Biochemist: The target is a TIGR02757 family protein from an unclassified Elusimicrobiota bacterium, possibly a single domain of it, and the binder is a small helical protein.
Target sequence: MPPARKYFEALYSLRNRPEFIHPDPLEFVWRYKKPGDMEIAGIIAASLAYGNVKQILKSVEKVLGPMGRSPRAFLIAASRKDLERLYGGFKHRFTTGREMIVFLLALKAALKKYGSLNKAFVAVMSRGTPNYEETIYRFVGLVFPGLCTPTLIPCPAHKSSFKRLNLFLRWMVRRDSVDPGPWKGVPASGLIIPLDTHMHRVSREMGVTRRKDTSMRTAAEITAFFSKLEPSDPVKYDFCLTRAGIRKEKAPPTI
Starting binder sequence: QARDFFRNFTREERRRLLRFFARFARDLREDLREAKRRRRRSGDPDDNAYYFILRFLLREFLELFREMARALRGDDDGDDSDLAALLREFLAA

Modelled complex:
Amino acid sequence: MPPARKYFEALYSLRNRPEFIHPDPLEFVWRYKKPGDMEIAGIIAASLAYGNVKQILKSVEKVLGPMGRSPRAFLIAASRKDLERLYGGFKHRFTTGREMIVFLLALKAALKKYGSLNKAFVAVMSRGTPNYEETIYRFVGLVFPGLCTPTLIPCPAHKSSFKRLNLFLRWMVRRDSVDPGPWKGVPASGLIIPLDTHMHRVSREMGVTRRKDTSMRTAAEITAFFSKLEPSDPVKYDFCLTRAGIRKEKAPPTI
Amino acid sequence: QARDFFRNFTREERRRLLRFFARFARDLREDLREAKRRRRRSGDPDDNAYYFILRFLLREFLELFREMARALRGDDDGDDSDLAALLREFLAA
Repeated sequence: MPPARKYFEALYSLRNRPEFIHPDPLEFVWRYKKPGDMEIAGIIAASLAYGNVKQILKSVEKVLGPMGRSPRAFLIAASRKDLERLYGGFKHRFTTGREMIVFLLALKAALKKYGSLNKAFVAVMSRGTPNYEETIYRFVGLVFPGLCTPTLIPCPAHKSSFKRLNLFLRWMVRRDSVDPGPWKGVPASGLIIPLDTHMHRVSREMGVTRRKDTSMRTAAEITAFFSKLEPSDPVKYDFCLTRAGIRKEKAPPTI
Repeated sequence: QARDFFRNFTREERRRLLRFFARFARDLREDLREAKRRRRRSGDPDDNAYYFILRFLLREFLELFREMARALRGDDDGDDSDLAALLREFLAA
């Protein structure tokens, strides 16, 4: 394992670059400078990160465009009627305008109650867990209390990999040339690989996993391998291993 | 994209990067050959995993090097004899 580190580091240095972001929903987080705006853009972009990348980028633009320069300020000020007018006709694959309105209203309420999504996450941290799997469940329960929707709000009772939320956390927590890292008080050591089909294929090719599914168990197994390489940042190599721009065989990693 | 990233470097910086890359790929090939021999002699799962990891990484470096070479060729009509030599060294088995 450690003898391979230098090769992973070289790949990271060459691919973990801002020039390789587009096309990727991560690009929407970089449009904002304030942490409070970046986290709102991030949870919207990550939650819509399923399907074809062109469709994802178009859909995220439709949600963020009406929010102007400050998604945070927009959500704090917006009434249910405002959201119905702006998003009632929204569609992104299986996500409807009704679901989007429920999602945005929950984010508004969370901002009012906790001050930020960063603070809401910190409030449920450090419950004696080795990673953020349990913390993510508690975070969803704080931000979306009593809510479970088909595409945007995962049900805590279902043990999914939470790949879109793990992608959101990667963007909020890690700080390098690609990940903006606006959050404070959340160590990268607890992050879990946002396991999509691209990262799964790569992990199987490397023999890091023999599992054929993309469950949380599989994500944890892959994360454990990378924890041996980088204990302080197990998801360090996710972007550079899954960026399809060099190969052009597959769409950029979407989650 | 690799092309945009590589275009931000001077001609000399591009050559240094390609030389580093060629040396790194040579080291990786040597490590891969040794990992292959060790895997065949050993029943150790760690030796098996190490072989597959290095094989995957070599493929990724070869693809990245080809993309960079294409980007350099598209931007620079000048003397590329150093690039040709580095490409041959990089691609040598």
Everything we discuss, structures and outcomes alike, is computed by a structure prediction model and untested at the bench. I'll call the best design so far the parent sequence. Would the p.Glu60Gln mutant outcompete it for the target?

Structural biologist: Plausibly not; the two look evenly matched in the predictions, so the parent sequence stands. Binder residue 60 is in the third helix, where Glu60 forms a salt bridge with the target's Arg15. Gln60 gives up the charge but still hydrogen-bonds to that arginine. Keeping a polar partner for Arg15 may be enough here.

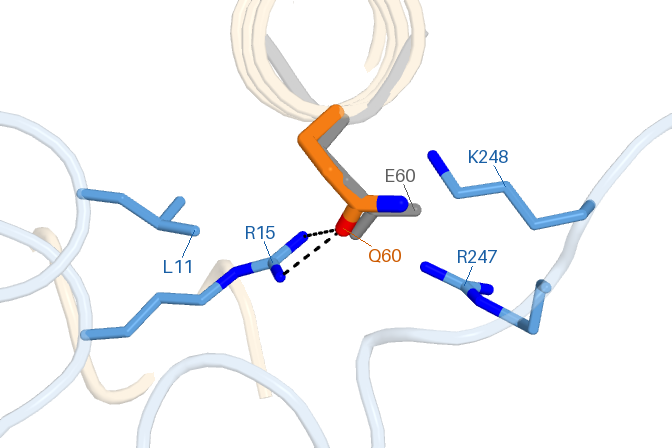
Close-up of p.Glu60Gln, with the old side chain in gray, the new one in orange and target residues including Arg15 and Leu11 in blue. These views use one predicted model apiece and draw its polar contacts as dashes; the description keeps to bonds found in a majority of the models.

Biochemist: What happens to binding if we go with p.Phe56Tyr and p.Glu60Arg together?

Structural biologist: Binding is predicted to get weaker, so neither swap is kept. Both residues are in helix 3. In the parent sequence, Phe56 sits among the target's Val202, Glu205, Met206 and Leu241, while Glu60 pairs with Arg15. The mutant's modelled placement is too uncertain to read new contacts from. Arg60 would put positive charge near the positive Arg15, and Tyr56 would bring a hydroxyl into a largely greasy site. Either could hurt, and this mutant can't separate them.

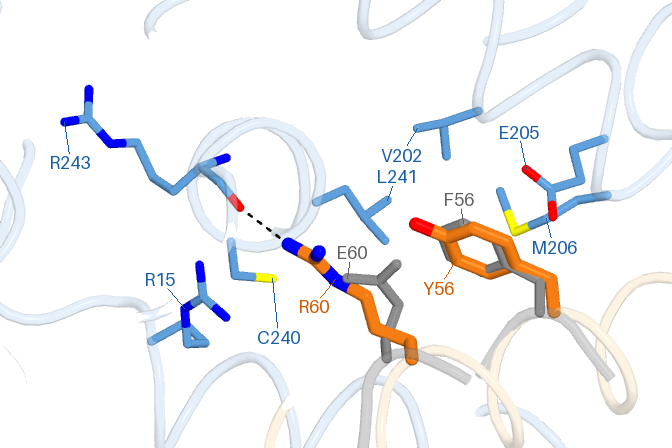
Close-up of p.Phe56Tyr and p.Glu60Arg, with target residues including Arg15, Val202, Glu205, Met206 and Leu241.

Biochemist: For my report I need a short answer, if you would be so kind: what is the expected effect of p.Asp31Asn plus p.Phe56Asn on binding?

Structural biologist: Expected to diminish binding, and by a wide margin; the parent sequence is unchanged. Asp31, in helix 2, hydrogen-bonds to the target's Tyr7 and rests against it. Phe56 fills the same site as before, between Val202, Glu205, Met206 and Leu241. Again, the model gives no trustworthy placement for the mutant. A small polar asparagine is a poor substitute for a phenylalanine among hydrophobic side chains, which may account for much of the loss, but the share due to residue 31 is unknown.

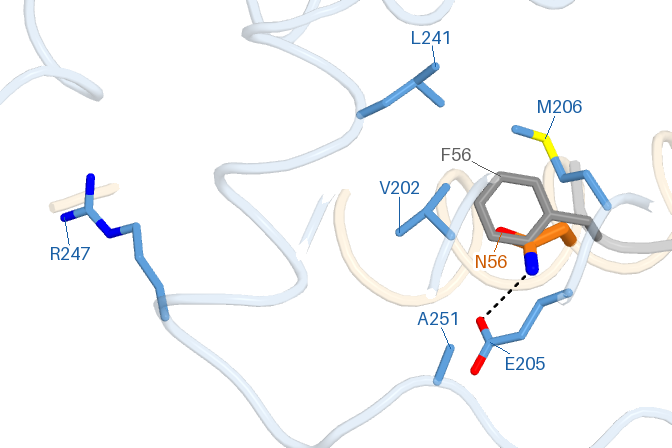
Close-up of p.Phe56Asn, with target residues including Val202, Glu205, Met206 and Leu241.

Biochemist: Suppose p.Ala2Tyr and p.Phe24His were introduced into the binder. What would happen to its binding?

Structural biologist: It would likely improve, according to the predictions, and both swaps are carried into the parent sequence. Residue 2, in helix 1, touches the target's Phe20 before and after, but tyrosine offers an aromatic ring where alanine had only a methyl group. Residue 24, in helix 2, keeps its contact with the target's Ala10 and loses the one with Tyr7. Nearby, the binder's Leu17 now meets Leu14, Asp27 meets Tyr7 and Glu60 meets Leu11, while Tyr50 lets go of Ala4. The larger surface at residue 2 may help, but the pair was only tried together, so neither swap can claim the gain.

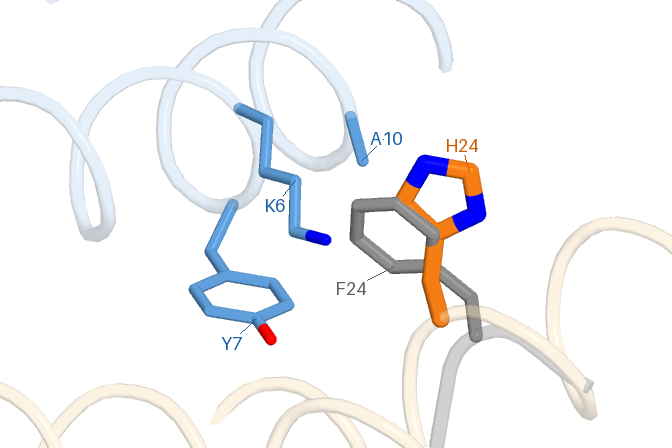
Close-up of p.Phe24His, with the target's Lys6, Tyr7 and Ala10.

Biochemist: Does the combination of p.Leu28Phe and p.Phe52Leu favour binding or disfavour it?

Structural biologist: It disfavours it, by prediction, and the parent sequence stays as it was. Residue 28, in helix 2, holds the target's Tyr7 through a backbone hydrogen bond and side-chain contact, and Phe28 preserves both. In helix 3, Phe52 only grazes Glu205 and Met206, whereas Leu52 settles against Met206. There are gains elsewhere too, including a salt bridge from the binder's Asp31 to Lys6. Against that, Phe56 loses Leu241 and Phe61 loses Tyr7. Those lost hydrophobic contacts may matter most, but the contacts don't settle it, nor do they say which swap is to blame.

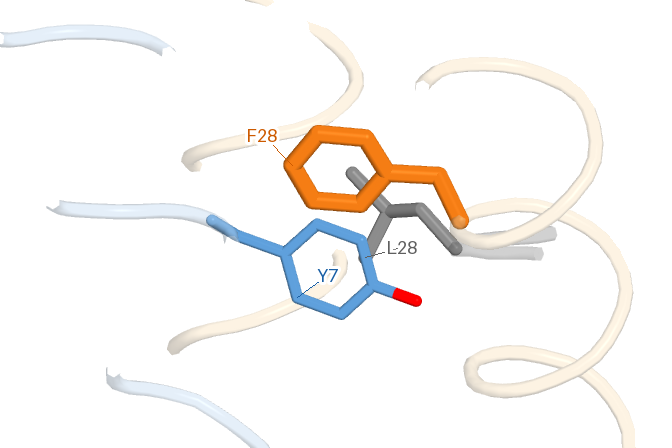
Close-up of p.Leu28Phe, with the target's Tyr7.

Biochemist: Would the p.Phe9Met mutant outcompete the parent sequence for the target?

Structural biologist: Yes, plausibly it would, so methionine at 9 joins the parent sequence. The contacts don't tell us why. Residue 9 lies in a loop near the end of the first helix and has no steady contact with the target, either as phenylalanine or as methionine. Any benefit is presumably indirect, through the binder itself, and the model doesn't show how.

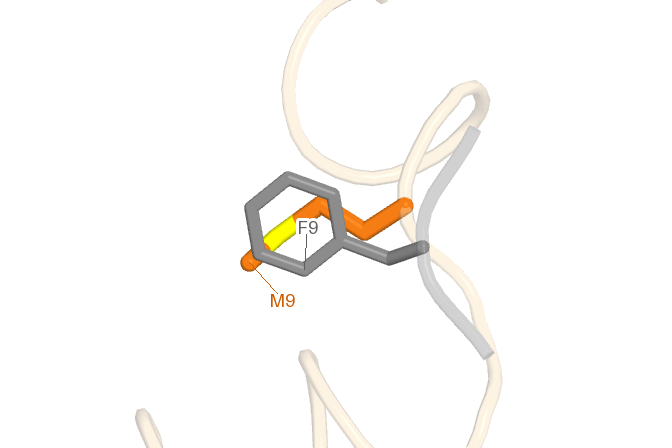
Close-up of p.Phe9Met, with the old binder laid onto the new pose and no target residue close enough to be drawn.

Biochemist: What happens to binding if we go with p.Leu62Arg?

Structural biologist: Nothing really; it's predicted to be roughly unchanged, and the swap isn't adopted. Residue 62 is in helix 3 but has no steady contact with the target, whether it is leucine or arginine. Exchanging a greasy side chain for a charged one is drastic chemistry, yet with no target residue beside it, there is little at the interface for it to disturb.

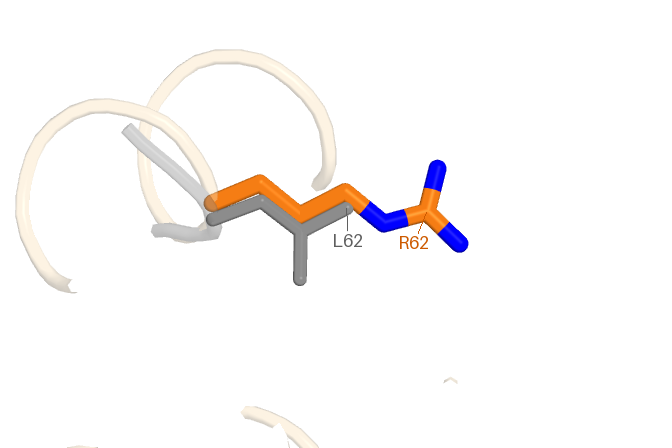
Close-up of p.Leu62Arg, with no target residue close enough to be drawn.

Biochemist: For the report again, briefly: what is the expected effect of p.Gln1Phe on binding?

Structural biologist: Expected to have no effect, so Gln1 stays. This is the binder's first residue, in a loop, and its glutamine just brushes the target's Ile246. Phe1 makes fuller contact, lying against Phe20 and Arg247 of the target. On paper that looks like a gain, but the prediction doesn't reward it, and the contacts don't explain why.

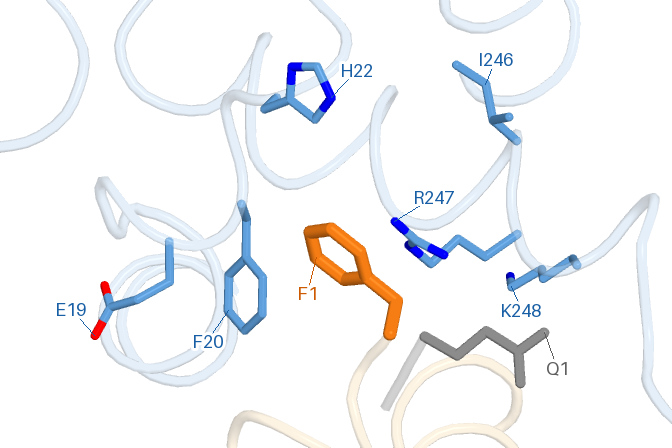
Close-up of p.Gln1Phe, with target residues including Phe20, Ile246 and Arg247.

Biochemist: Suppose p.Glu63Asp were introduced into the binder. What would happen to its binding?

Structural biologist: Probably little change at all, in the model's view, and the parent sequence keeps Glu63. In helix 3, Glu63 rests against the target's Arg247. Aspartate carries the same charge on a shorter side chain, and it no longer makes a steady contact. The shorter reach probably explains the lost touch, and the flat outcome suggests that touch was worth little.

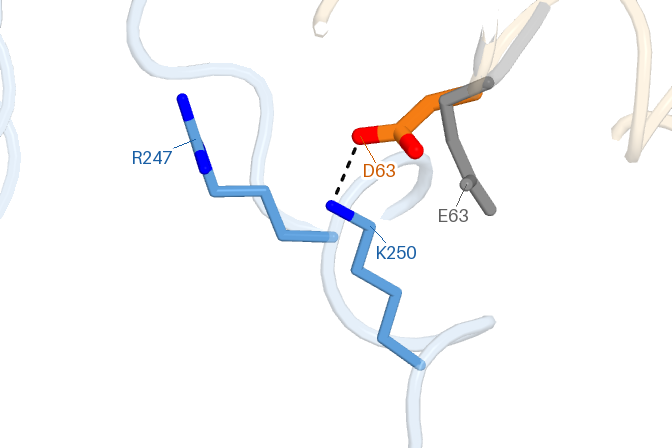
Close-up of p.Glu63Asp, with the target's Arg247 and Lys250.

Biochemist: Does p.Leu57Val favour binding or disfavour it?

Structural biologist: Disfavours it, the predictions say, so Leu57 remains. This helix 3 residue lies against the target's Tyr7 and Phe8. Val57 still touches Tyr7 but exchanges Phe8 for Leu11. Elsewhere, the binder's Phe20 picks up Leu14, while its Asp27 loses a salt bridge with Lys6. The likeliest reason is size: valine is smaller and seems to fill the space beside Phe8 less well.

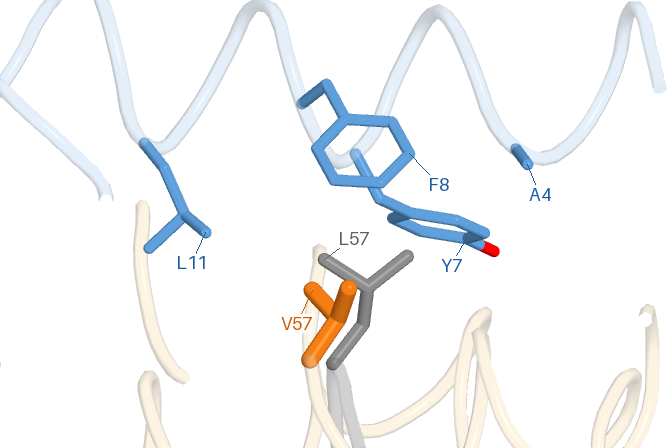
Close-up of p.Leu57Val, with the target's Ala4, Tyr7, Phe8 and Leu11.

Biochemist: Would the p.Phe61Val mutant outcompete the parent sequence?

Structural biologist: No, plausibly it would lose, and heavily; Phe61 stays. From helix 3, Phe61 reaches the target's Tyr7, Ala10 and Leu11. Val61 merely skims Leu11 and misses the other two. This is a single swap, so the predicted loss belongs to this position. Valine is still hydrophobic, which suggests that what's missing is the bulk of the aromatic ring.

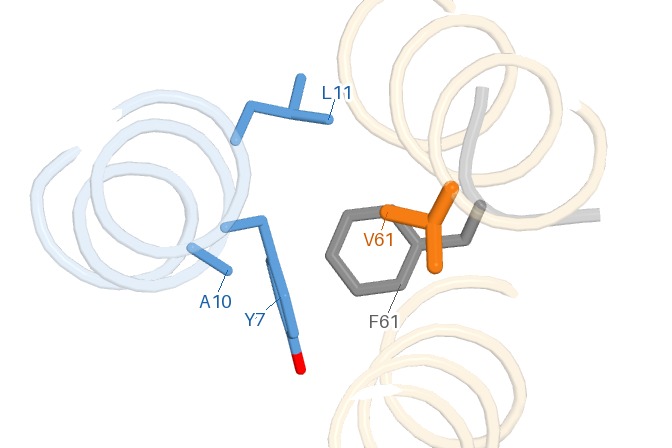
Close-up of p.Phe61Val, with the target's Tyr7, Ala10 and Leu11.

Biochemist: What happens to binding if we go with p.Gln1Gly?

Structural biologist: Nothing really; the predicted binding is roughly unchanged, and the parent sequence keeps its glutamine. Gln1 has only a slight touch on the target's Ile246, and Gly1 has an equally slight one on Phe20. Glycine has no side chain to speak of, so little seems to depend on one here. That agrees with the phenylalanine mutant, where added contact didn't help either.

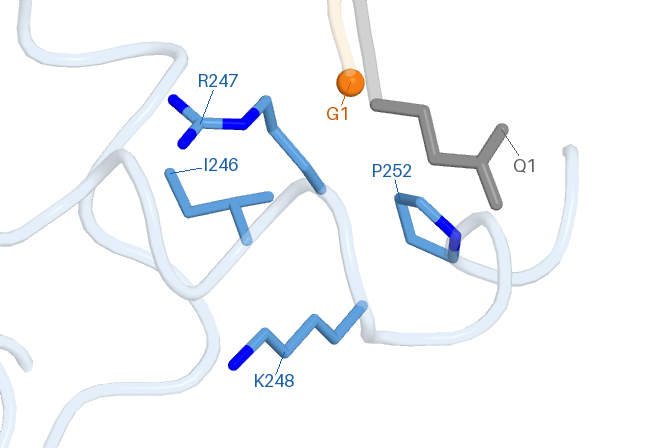
Close-up of p.Gln1Gly, with the target's Ile246, Arg247, Lys248 and Pro252.

Biochemist: A short answer once more, please: what is the expected effect of p.Phe5Val on binding?

Structural biologist: Expected to enhance binding, and Val5 enters the parent sequence. Residue 5 is in helix 1. Phe5 touches the target's Leu14, Arg17 and Phe20; Val5 keeps Arg17 and Phe20 and takes up Glu19 in place of Leu14. Around it, the binder's Tyr2 side chain now hydrogen-bonds to the backbone of Leu14, Asn8 hydrogen-bonds to Glu19, and Asp4 touches Glu19 as well. The binder's Phe61 loses Leu11. Perhaps the smaller valine lets its neighbours come closer to the target.

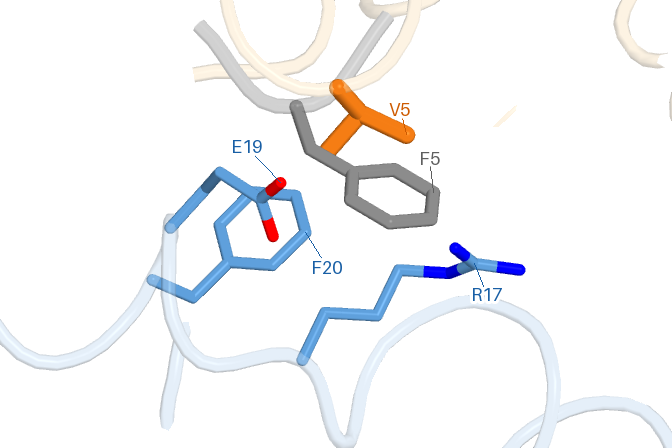
Close-up of p.Phe5Val, with the old binder laid onto the new pose and the target's Arg17, Glu19 and Phe20.

Biochemist: Suppose p.Phe52Arg were introduced into the binder. What would happen to its binding?

Structural biologist: Probably little change at all, as modelled, so Phe52 stays. In helix 3, Phe52 only skims the target's Glu205 and Met206. The Arg52 side chain hydrogen-bonds to the backbone of Arg204 and Glu205 and lies against Met206. Those contacts look richer, yet no predicted gain follows, and the model gives no clear reason.

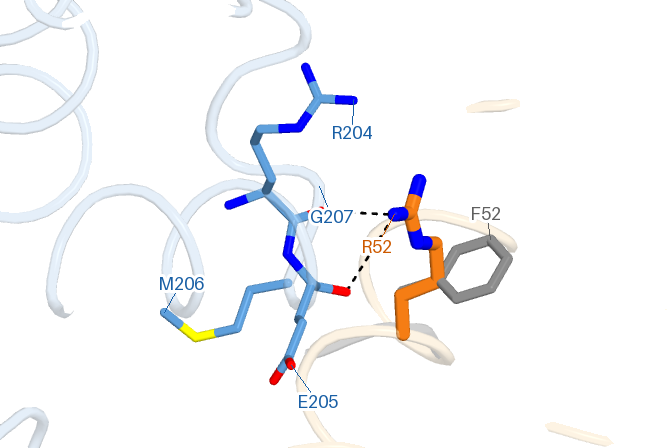
Close-up of p.Phe52Arg, with the target's Arg204, Glu205, Met206 and Gly207.

Biochemist: Does the pair p.Glu63Arg and p.Asp75Ala favour binding or disfavour it?

Structural biologist: Neither, it seems from the prediction, and the parent sequence is unaltered. In helix 3, Glu63 lightly touches the target's Arg15. Arg63 brings like charge close to Arg15 but also rests against Ala244. Residue 75, in a loop, has no steady target contact in either form. The binder's Glu67 also loses its salt bridge with Arg15. The new contact may offset the unfavourable charge, though that's a guess.

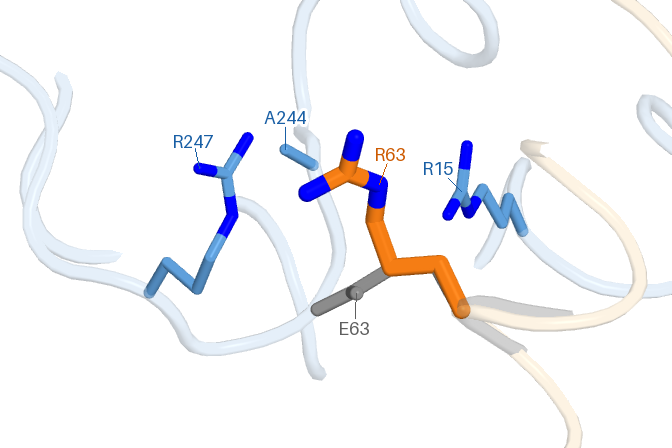
Close-up of p.Glu63Arg, with the target's Arg15, Ala244 and Arg247.

Biochemist: Would the p.Glu67Gln mutant outcompete the parent sequence for the target?

Structural biologist: No, plausibly it would lose, so Glu67 is retained. Glu67, near the end of helix 3, forms a salt bridge with the target's Arg15; Gln67 has no steady contact. The binder's Phe61 gains Tyr7 and Leu11, but its Phe20 loses Ser13 and Leu14. Losing the negative charge beside Arg15 is a reasonable explanation, with one caution: the previous mutant lost the same salt bridge at no predicted cost, so the bridge alone may not be the whole story.

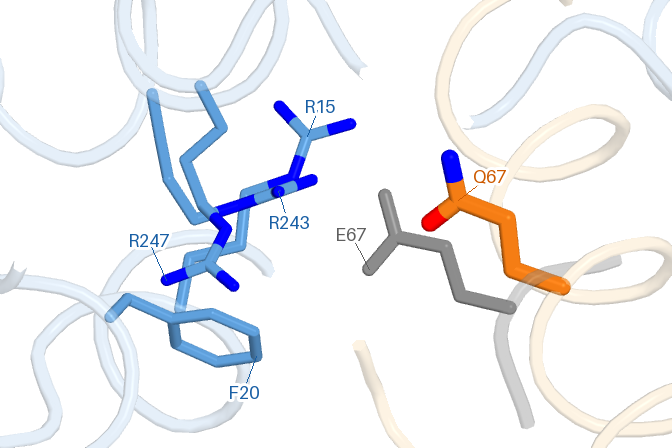
Close-up of p.Glu67Gln, with the target's Arg15, Phe20, Arg243 and Arg247.

Biochemist: What happens to binding if we go with p.Glu63Arg alone, leaving Asp75 in place?

Structural biologist: Nothing really; it's predicted to stay roughly the same, and Glu63 is kept. Arg63 grazes the target's Arg15 just as Glu63 does. Elsewhere, the binder's Tyr50 loses Met1 and Leu64 loses Arg15, with no visible penalty. With such a light touch, even a reversed charge seems to matter little here.

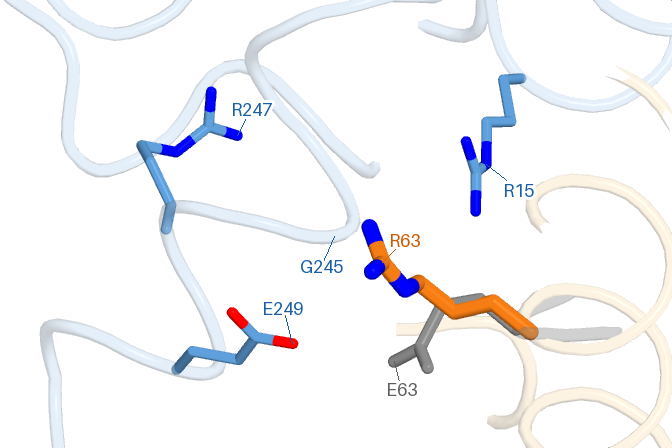
Close-up of p.Glu63Arg on its own, with the target's Arg15, Gly245, Arg247 and Glu249.

Biochemist: Which design comes out on top, then?

Structural biologist: The one carrying p.Ala2Tyr, p.Phe24His, p.Phe9Met and p.Phe5Val. It is predicted to bind far better than the starting design.
Final binder sequence: QYRDVFRNMTREERRRLLRFFARHARDLREDLREAKRRRRRSGDPDDNAYYFILRFLLREFLELFREMARALRGDDDGDDSDLAALLREFLAA

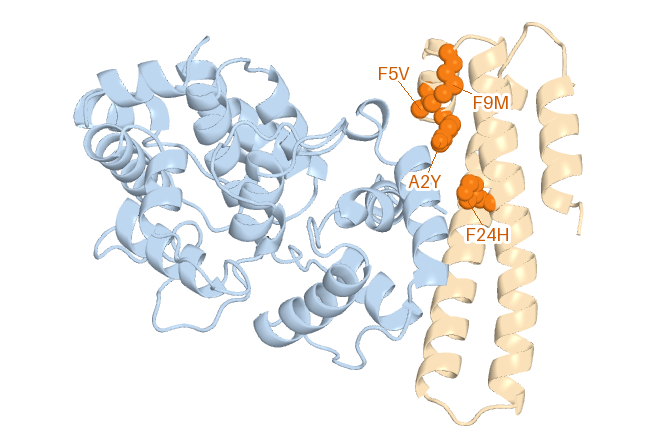
The whole final complex, with the target in pale blue, the binder in pale orange and the side chains that differ from the start as orange spheres.

Biochemist: So what does this target want from a binder?

Structural biologist: The predictions favor a greasy helix 3 set against target residues such as Tyr7, Phe8 and Leu11. Position 61 needs a large aromatic, since valine there is predicted to cost a great deal, and position 57 prefers leucine to valine. Phenylalanine looks right at 56: both mutants with a more polar replacement there fared worse, though each carried a second swap. Tyr50, Ile53 and Leu54 also line this surface in the model, but they weren't varied.

Around the target's Arg15, the predictions favor acidic or neutral polar side chains. Position 67 does better with glutamate than glutamine, while position 60 accepts either. Arginine at 60 appeared only in a losing pair, so it's suspect rather than condemned. In helix 2, Asp31 and Leu28 both engage Tyr7, and I'd keep them, although their replacements were tested only in pairs.

On helix 1, valine suits position 5 better than phenylalanine, so bigger isn't always better. Tyrosine at 2 and histidine at 24 are worth keeping as a pair. Methionine at 9 is favoured for reasons the contacts don't show.

Positions 1, 62 and 63 tolerate every change tried, and 52 accepts arginine, so they're the places to adjust other properties. Above all, avoid shrinking or polarising the greasy core of helix 3, and don't assume that an added contact means stronger predicted binding.